# Substitutions in an antibody Fv directed at a STAS domain-containing protein

The target was a STAS domain-containing protein from Planctomycetota.

Target sequence: MPLNTWSDDILIAELSDEPMFSEDMDGLLQRLEESVKSEESIPNIIVDLKSVATVNSSNLGALLKLRTTLGQNDRRILICSVSDGVWTALLATGLDRVFAFSEDVTTALAMLQLEG

Starting Fv, numbered sequentially along each chain: VH: QVQLQESGPGLVKPSETLSLTCTVSGGSSSLSGYAWGWIRQPPGKGLEWIGSIYSDGFALYNPSLKSRVTISVDTSKNQFSLKMNSMTAADTAVYYCAREPVGSRGSSSRPGDGFIDYWGQGTLVTVSS VL: QSALTQPPSVSGAPGQRVAISCTGSSAGNVAIDSLHWYQQLPRTAPKLLIYGSKKRPSGVPDRFSGSQSGTSASLVITGLQPEDEADYFCQSFDVSLKSTVFGTGTKVTVL

Computed backbone of the complex, before any changes:
């Protein structure tokens, strides 16, 4: 799984098109659920979609579950490097009003450090 | 400071079509970066979302109203409009236009939490035979 | 019955604390994990009071606060004042309906 622990407080998840998207998201969600059960610290997560050309409804559902899990633990999700195809899917579902975005990972890192 | 102003007729006959326009003024930005909504409130009752439109013309609608509602946008005039067919007495309400911050894929300045930051004053529309 | 549920009314004397609940009607597949609150004074348009469950826009007094746990949220008014007499609505976005949804509304009466 292409995870980068940038600090104790921030995790960068680099996703790819299917089938890796679903596999990596399942692993990430399972890791977070285990951390919650163990009362370990939960990072803020930057989701890097640089290598993702399209998403399906299951992929969007996984991102929503990630957002919910992080929000319940006072942590944030930021989605960055969104392609035209992914953006179209977000608009069609209204999820552009649900998620926070930034241009790239560098901008997302700066935003999280200023907030917190 | 952005301002939203509804305009249109206050009286509509049953079975006819309501047409309202919201004019957006003030502020330094165009319609981009926001969704633009219509909400109504029957006298003494709660709020009902009708639909919202983006500056590129993509729209979302309340499923219970979708068959008779069209929302449109004119970015050159900083306006968006509501058309609602087949009006009945049950459609008597105050109609509000609204601005809704949404996420922009290239900007971190406005998180898309799906709230309404500015409302118009509202305009009463009465459906009377 | 698809709306966010609020008590129809709450009341308090000046200086007291009142709380307004907002509860989603369906299990956790609704994106109501960030709830917003609007104050509607008599015969006026609604005004944003709280967004993102707990953030106050500029100009909203700190006696208004919000919290959220799961699909349930609460708006609290401490130090209740006569000008707080209004209708209060919660709001979220329901992903399955692709719709903005408002709560049923709560009338706050100052005794």
């Amino acid at each position: 799984m292409p995870l980068n622990t940038w600090s104790d407080d921030i995790l960068i998840a680099e996703l790819s098109d299917e089938p890796m998207f679903s596999e990596d998201m399942d692993g990430l969600l399972q890791r977070l659920e285990e951390s919650v059960k163990s009362e370990e610290s939960i990072p803020n997560i930057i989701v890097d979609l640089k290598s993702v050309a399209t998403v399906n409804s299951s992929n969007l559902g996984a991102l929503l579950k990630l957002r919910t899990t992080l929000g319940q633990n006072d942590r944030r999700i930021l989605i960055c490097s969104v392609s035209d195809g992914v953006w179209t899917a977000l608009l069609a579902t209204g999820l552009d009003r649900v998620f926070a975005f930034s241009e790239d990972v560098t901008t997302a890192l700066a935003m999280l450090q200023l907030e917190g | 400071q952005v301002q939203l102003q509804e305009s249109g007729p206050g009286l509509v006959k049953p079975s006819e079509t309501l047409s309202l326009t919201c004019t957006v003024s003030g502020g330094s930005s165009s319609l981009s970066g926001y969704a633009w909504g219509w909400i109504r409130q029957p006298p003494g009752k709660g709020l009902e979302w009708i639909g919202s439109i983006y500056s590129d013309g993509f729209a979302l609608y309340n499923p219970s109203l979708k068959s008779r509602v069209t929302i449109s946008v004119d970015t050159s005039k900083n306006q968006f409009s509501l058309k609602m067919n087949s009006m009945t007495a049950a459609d008597t309400a105050v109609y509000y236009c609204a601005r809704e911050p949404v996420g922009s894929r290239g900007s971190s300045s406005r998180p898309g939490d799906g709230f309404i930051d500015y409302w118009g004053q509202g305009t009463l529309v009465t459906v009377s035979s | 019955q698809s709306a966010l549920t609020q008590p129809p009314s709450v009341s308090g004397a000046p200086g007291q604390r009142v709380a307004i609940s907002c509860t989603g009607s369906s299990a956790g597949n609704v994106a109501i994990d960030s709830l917003h609150w609007y104050q509607q004074l008599p015969r006026t348009a609604p005004k944003l009071l709280i967004y993102g469950s707990k953030k106050r826009p500029s100009g909203v007094p700190d006696r208004f606060s919000g919290s959220q746990s799961g699909t349930s949220a609460s708006l609290v008014i401490t130090g209740l004042q006569p000008e707080d007499e209004a209708d209060y609505f919660c709001q979220s976005f329901d992903v399955s309906l692709k719709s903005t949804v408002f709560g049923t509304g709560t009338k706050v009466t100052v005794l």

All structures and effects on binding were computationally predicted, and none was measured.

## 1. VL D33P

VL D33P, in CDR-L1, weakened the modelled interaction, so the starting design remained the incumbent. The aspartate had formed a salt bridge with target R67. Proline lacks that charge and constrains the backbone, but the variant could not be placed reliably, leaving the cause uncertain.

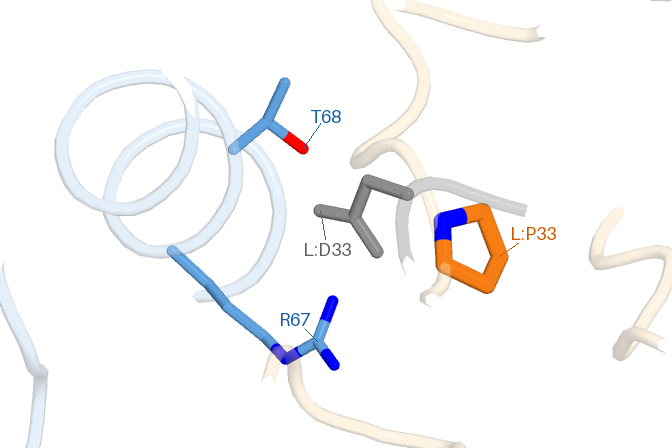
VL D33P overlaid on the earlier pose near target R67 and T68, with the old side chain gray, the new one orange and target residues blue. In every panel, a dashed line is a polar contact in that particular model; only those that persist from model to model count as bonds in the text.

## 2. VH G106N / VL S34L

The double substitution VH G106N / VL S34L ranked higher and became the incumbent. In CDR-L1, serine had only grazed target R67, whereas leucine packed against R67 and V98. Position 106, in CDR-H3, stayed in marginal contact with target E103. Added nonpolar packing was a plausible explanation, although neither substitution was tested alone.

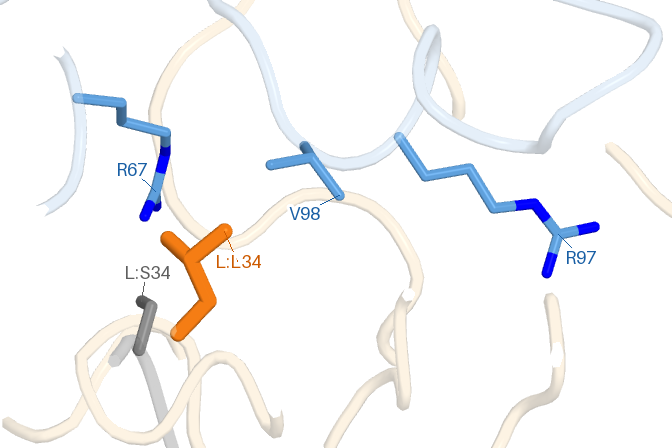
VL S34L beside target R67, R97 and V98.

## 3. VH F58I

With VH F58I, in CDR-H2, the modelled interaction grew stronger, and the substitution was retained. Phenylalanine had rested on target L91 and A92; isoleucine kept only L91, but nearby VH L60 gained packing on target T93 and G94. The smaller hydrophobic side chain may have let this strand settle closer.

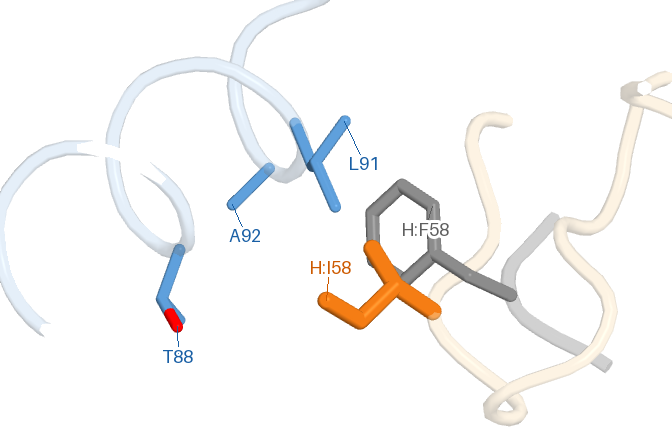
VH F58I beside target T88, L91 and A92.

## 4. VH Y54F/S108I/P111I

VH Y54F/S108I/P111I ranked below the incumbent. Without its hydroxyl, CDR-H2 position 54 lost hydrogen bonds to target D96 and R97 and packed only on L91. In CDR-H3, I108 gained packing on target T107 and M111, while I111 remained peripheral. VH L60 and N106 also lost contacts with target G94 and E103, respectively. The missing hydroxyl was a likely, though unisolated, cause.

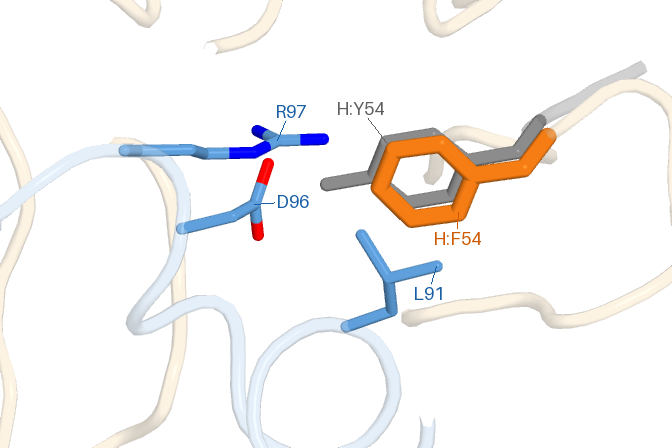
VH Y54F beside target L91, D96 and R97.

## 5. VH S52R

Introducing VH S52R into CDR-H2 made the modelled interaction weaker. Serine had scarcely reached target R97. Arginine formed a salt bridge with target D96 but also pressed against the like-charged R97, which lost its hydrogen bond to VH Y54. Packing by VH L60 and VL L34 diminished too. Repulsion and crowding probably outweighed the new ion pair.

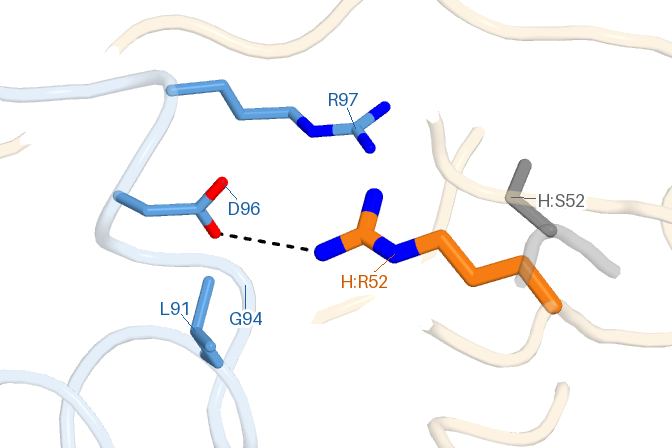
VH S52R among target L91, G94, D96 and R97.

## 6. VH S104Y

VH S104Y, in CDR-H3, left the ranking essentially unchanged and was not adopted. Serine had brushed target W87 and F101, and tyrosine brushed only W87, so the ring added no substantial packing. Elsewhere, VH L60 lost target G94 and VH N106 lost E103.

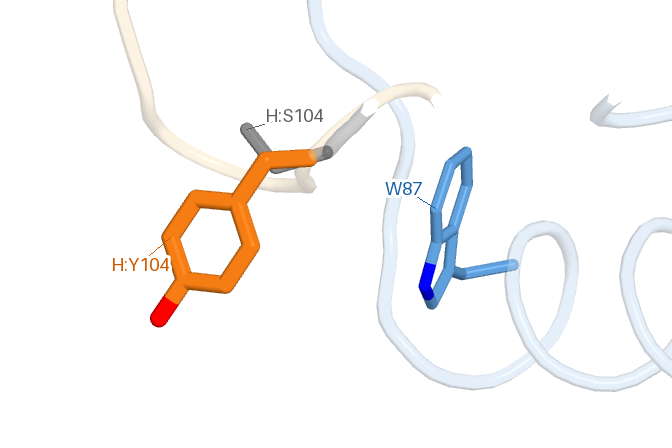
VH S104Y near target W87.

## 7. VH N106K

After VH N106K the design ranked about level with the incumbent, which was kept. Asparagine had by now come to pack on target E103; the lysine variant instead made a backbone-to-backbone hydrogen bond with it. No salt bridge appeared, which may explain why the complementary charge brought nothing.

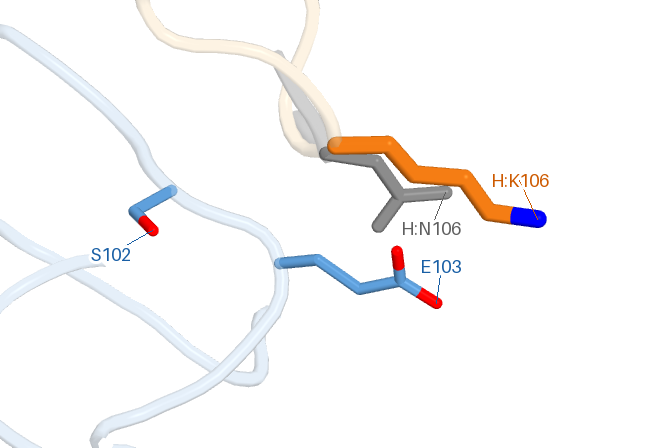
VH N106K near target S102 and E103.

## 8. VL D33G/L34E

VL D33G/L34E gave a weaker modelled interaction. The salt bridge from position 33 to target R67 and the packing of position 34 on target V98 both disappeared, and neither new residue held a stable contact. Shifting the acid one position along CDR-L1 apparently replaced neither interaction.

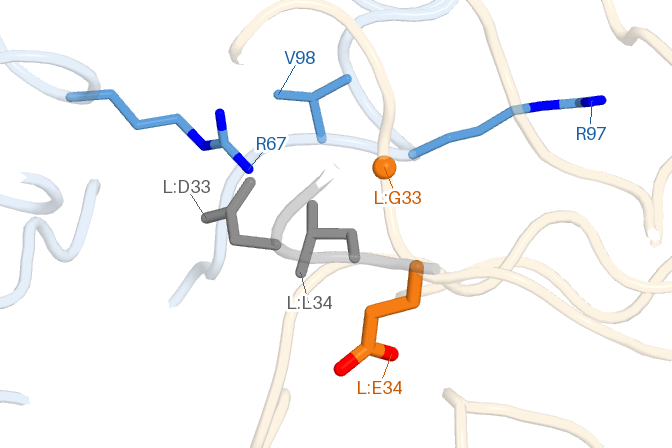
VL D33G/L34E near target R67, R97 and V98.

## 9. VH D113K / VL V95T/K98R

VH D113K / VL V95T/K98R ranked higher, and all three substitutions entered the incumbent. In CDR-L3, threonine preserved valine's packing on target L64 and L95 and added V98, while arginine lay against target T93 as lysine had. CDR-H3 position 113 touched target R97 only lightly with either charge. These modest differences did not identify the source of the gain.

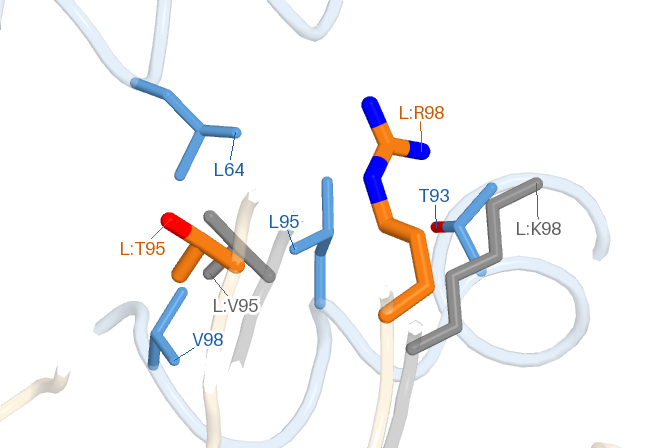
VL V95T/K98R beside target L64, T93, L95 and V98.

## 10. VH R110L / VL A31V/P57A

The combination VH R110L / VL A31V/P57A ranked far lower and yielded no dependable pose. VH R110 (CDR-H3) and VL P57 (CDR-L2) had made no persistent target contact, and VL A31 (CDR-L1) had only skimmed target R67 and V98. Direct contacts therefore did not explain the drop; altered loop conformations were one possibility.

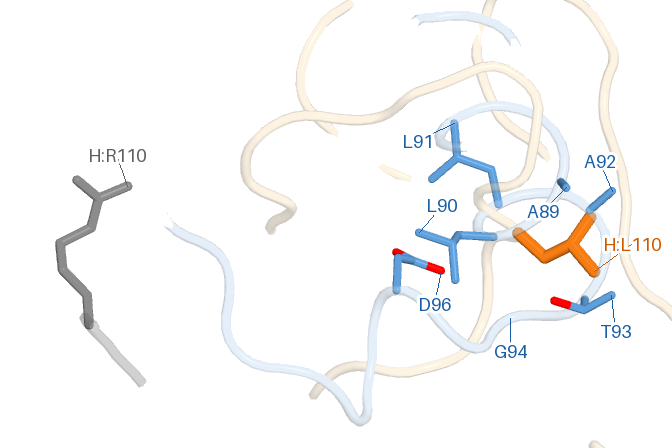
VH R110L overlaid on the earlier pose near target residues A89 to G94 and D96.

## 11. VH S29I

VH S29I, in CDR-H1, strengthened the modelled interaction and was carried forward. Neither side chain engaged the target consistently. However, VH Y54 gained packing on target D96, and VH E100 and V102 on R97, while VL T95 lost target V98. The effect was presumably indirect, perhaps through the positioning of neighbouring loops.

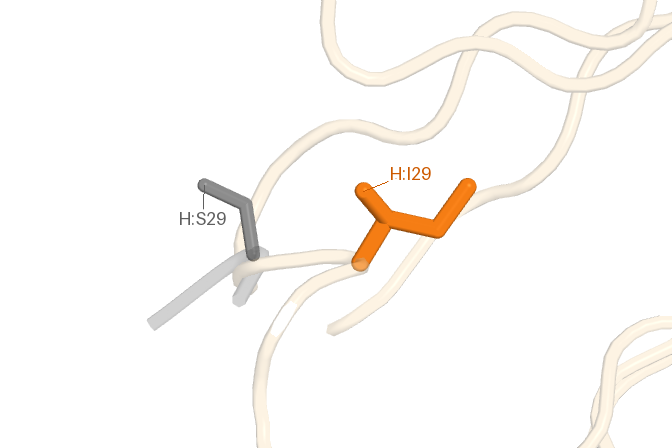
VH S29I, with the old binder overlaid on the new pose and no target residue near enough to draw.

## 12. VH E100Y

With VH E100Y, the design fell far below the incumbent in rank. This CDR-H3 glutamate had both packed against target R97 and formed a salt bridge with it. The tyrosine variant had no reliable pose, consistent with a bulky neutral ring being unable to replace a central charge pair.

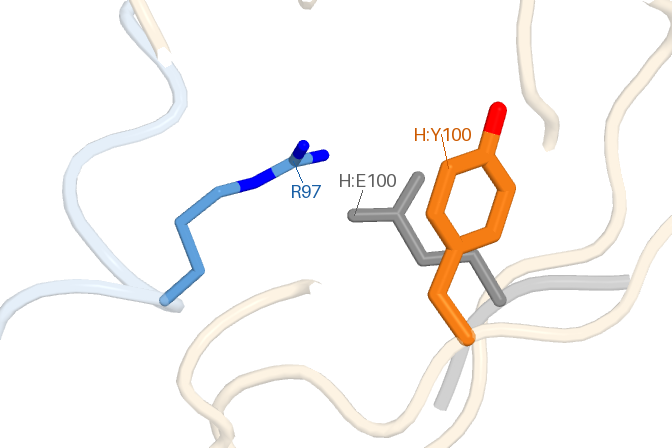
VH E100Y beside target R97.

## 13. VH A35P/V102Y

The modelled interaction weakened with VH A35P/V102Y. CDR-H1 position 35 still only grazed target R97, but CDR-H3 position 102 lost its packing on that arginine. VH Y54, L60 and E100 lost packing as well, although VH N106 and S108 gained backbone hydrogen bonds to target E103 and F101. Either substitution could have disturbed the fit around R97.

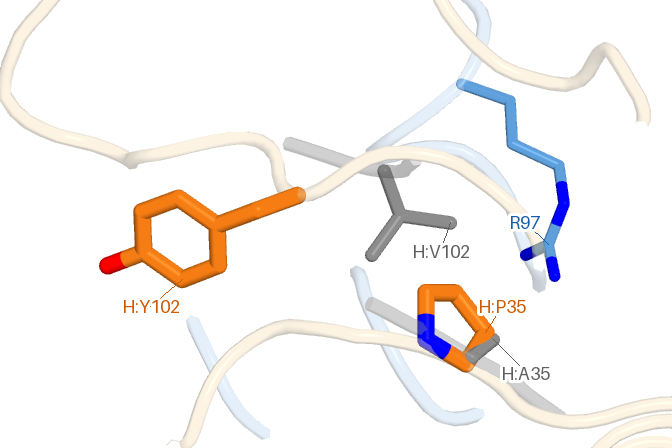
VH A35P/V102Y near target R97, with the old binder overlaid on the new pose.

## 14. VH L60Q

VH L60Q ranked lower. Leucine had covered target T93 and G94; glutamine kept G94 and hydrogen-bonded to target R97 and the L91 backbone. Despite some gains elsewhere, VH Y54 lost its packing on target D96, and VH G103 lost one hydrogen bond to it. The new polar contacts seemingly did not compensate for the lost nonpolar fit.

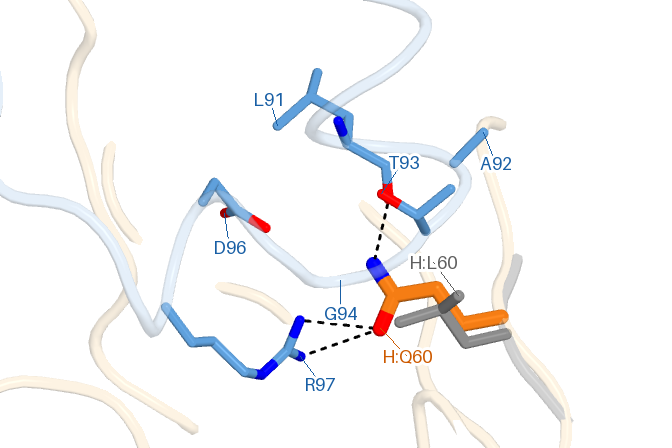
VH L60Q beside target residues L91 to G94, D96 and R97.

## 15. VH G103S

VH G103S, in CDR-H3, also produced a weaker modelled interaction. Glycine had bonded to target D96 through its main chain, whereas serine hydrogen-bonded to the backbone of target D96 and F99 and packed on F101. VL T100 gained a hydrogen bond to target R97, but VH E100 and K113 lost packing there, and K113 lost its bond to the D96 backbone. Even a small side chain may have displaced this closely fitted loop.

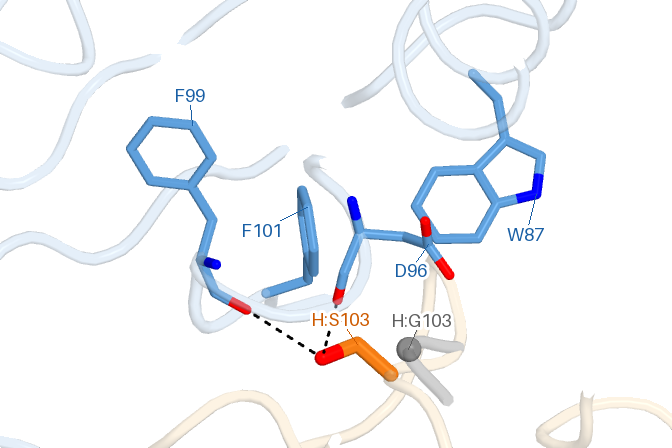
VH G103S among target W87, D96, F99 and F101.

## The best design and the target's preferences

The best design was the incumbent from step 11, carrying VH S29I/F58I/G106N/D113K and VL S34L/V95T/K98R. It ranked far higher than the start, with a confidently predicted interface.

Final sequence: VH: QVQLQESGPGLVKPSETLSLTCTVSGGSISLSGYAWGWIRQPPGKGLEWIGSIYSDGIALYNPSLKSRVTISVDTSKNQFSLKMNSMTAADTAVYYCAREPVGSRNSSSRPGKGFIDYWGQGTLVTVSS VL: QSALTQPPSVSGAPGQRVAISCTGSSAGNVAIDLLHWYQQLPRTAPKLLIYGSKKRPSGVPDRFSGSQSGTSASLVITGLQPEDEADYFCQSFDTSLRSTVFGTGTKVTVL

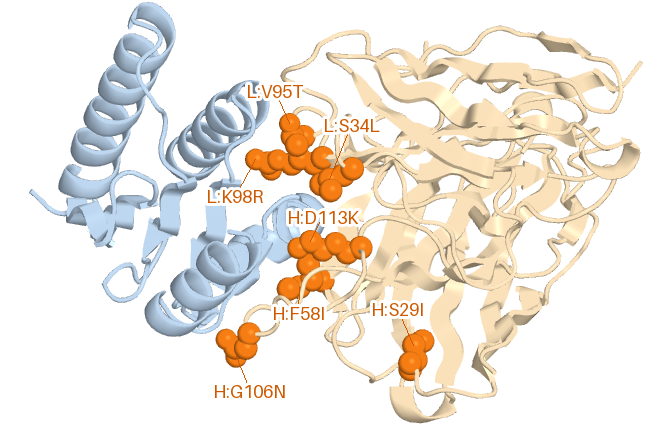
The final complex, with the target pale blue, the binder pale orange and side chains that differ from the start as orange spheres.

The predictions favored an interface centred on target D96 and R97: an acid at VH 100, a tyrosine hydroxyl at VH 54, glycine at VH 103 and probably a compact hydrophobe at VH 102. Aliphatic residues suited VH 58 and 60, over target L91 to G94, and VL 34, against target V98. Isoleucine at VH 29 appeared to help indirectly.

Salt bridges from VL D33 to target R67 and from VH R105 to target D84 flanked this centre, and VL F93 packed on target G94, R97 and V98, although the last two binder positions were never varied. The predictions disfavored arginine at VH 52, removal of the acids facing target arginines, and exchanging close packing for extra hydrogen bonds.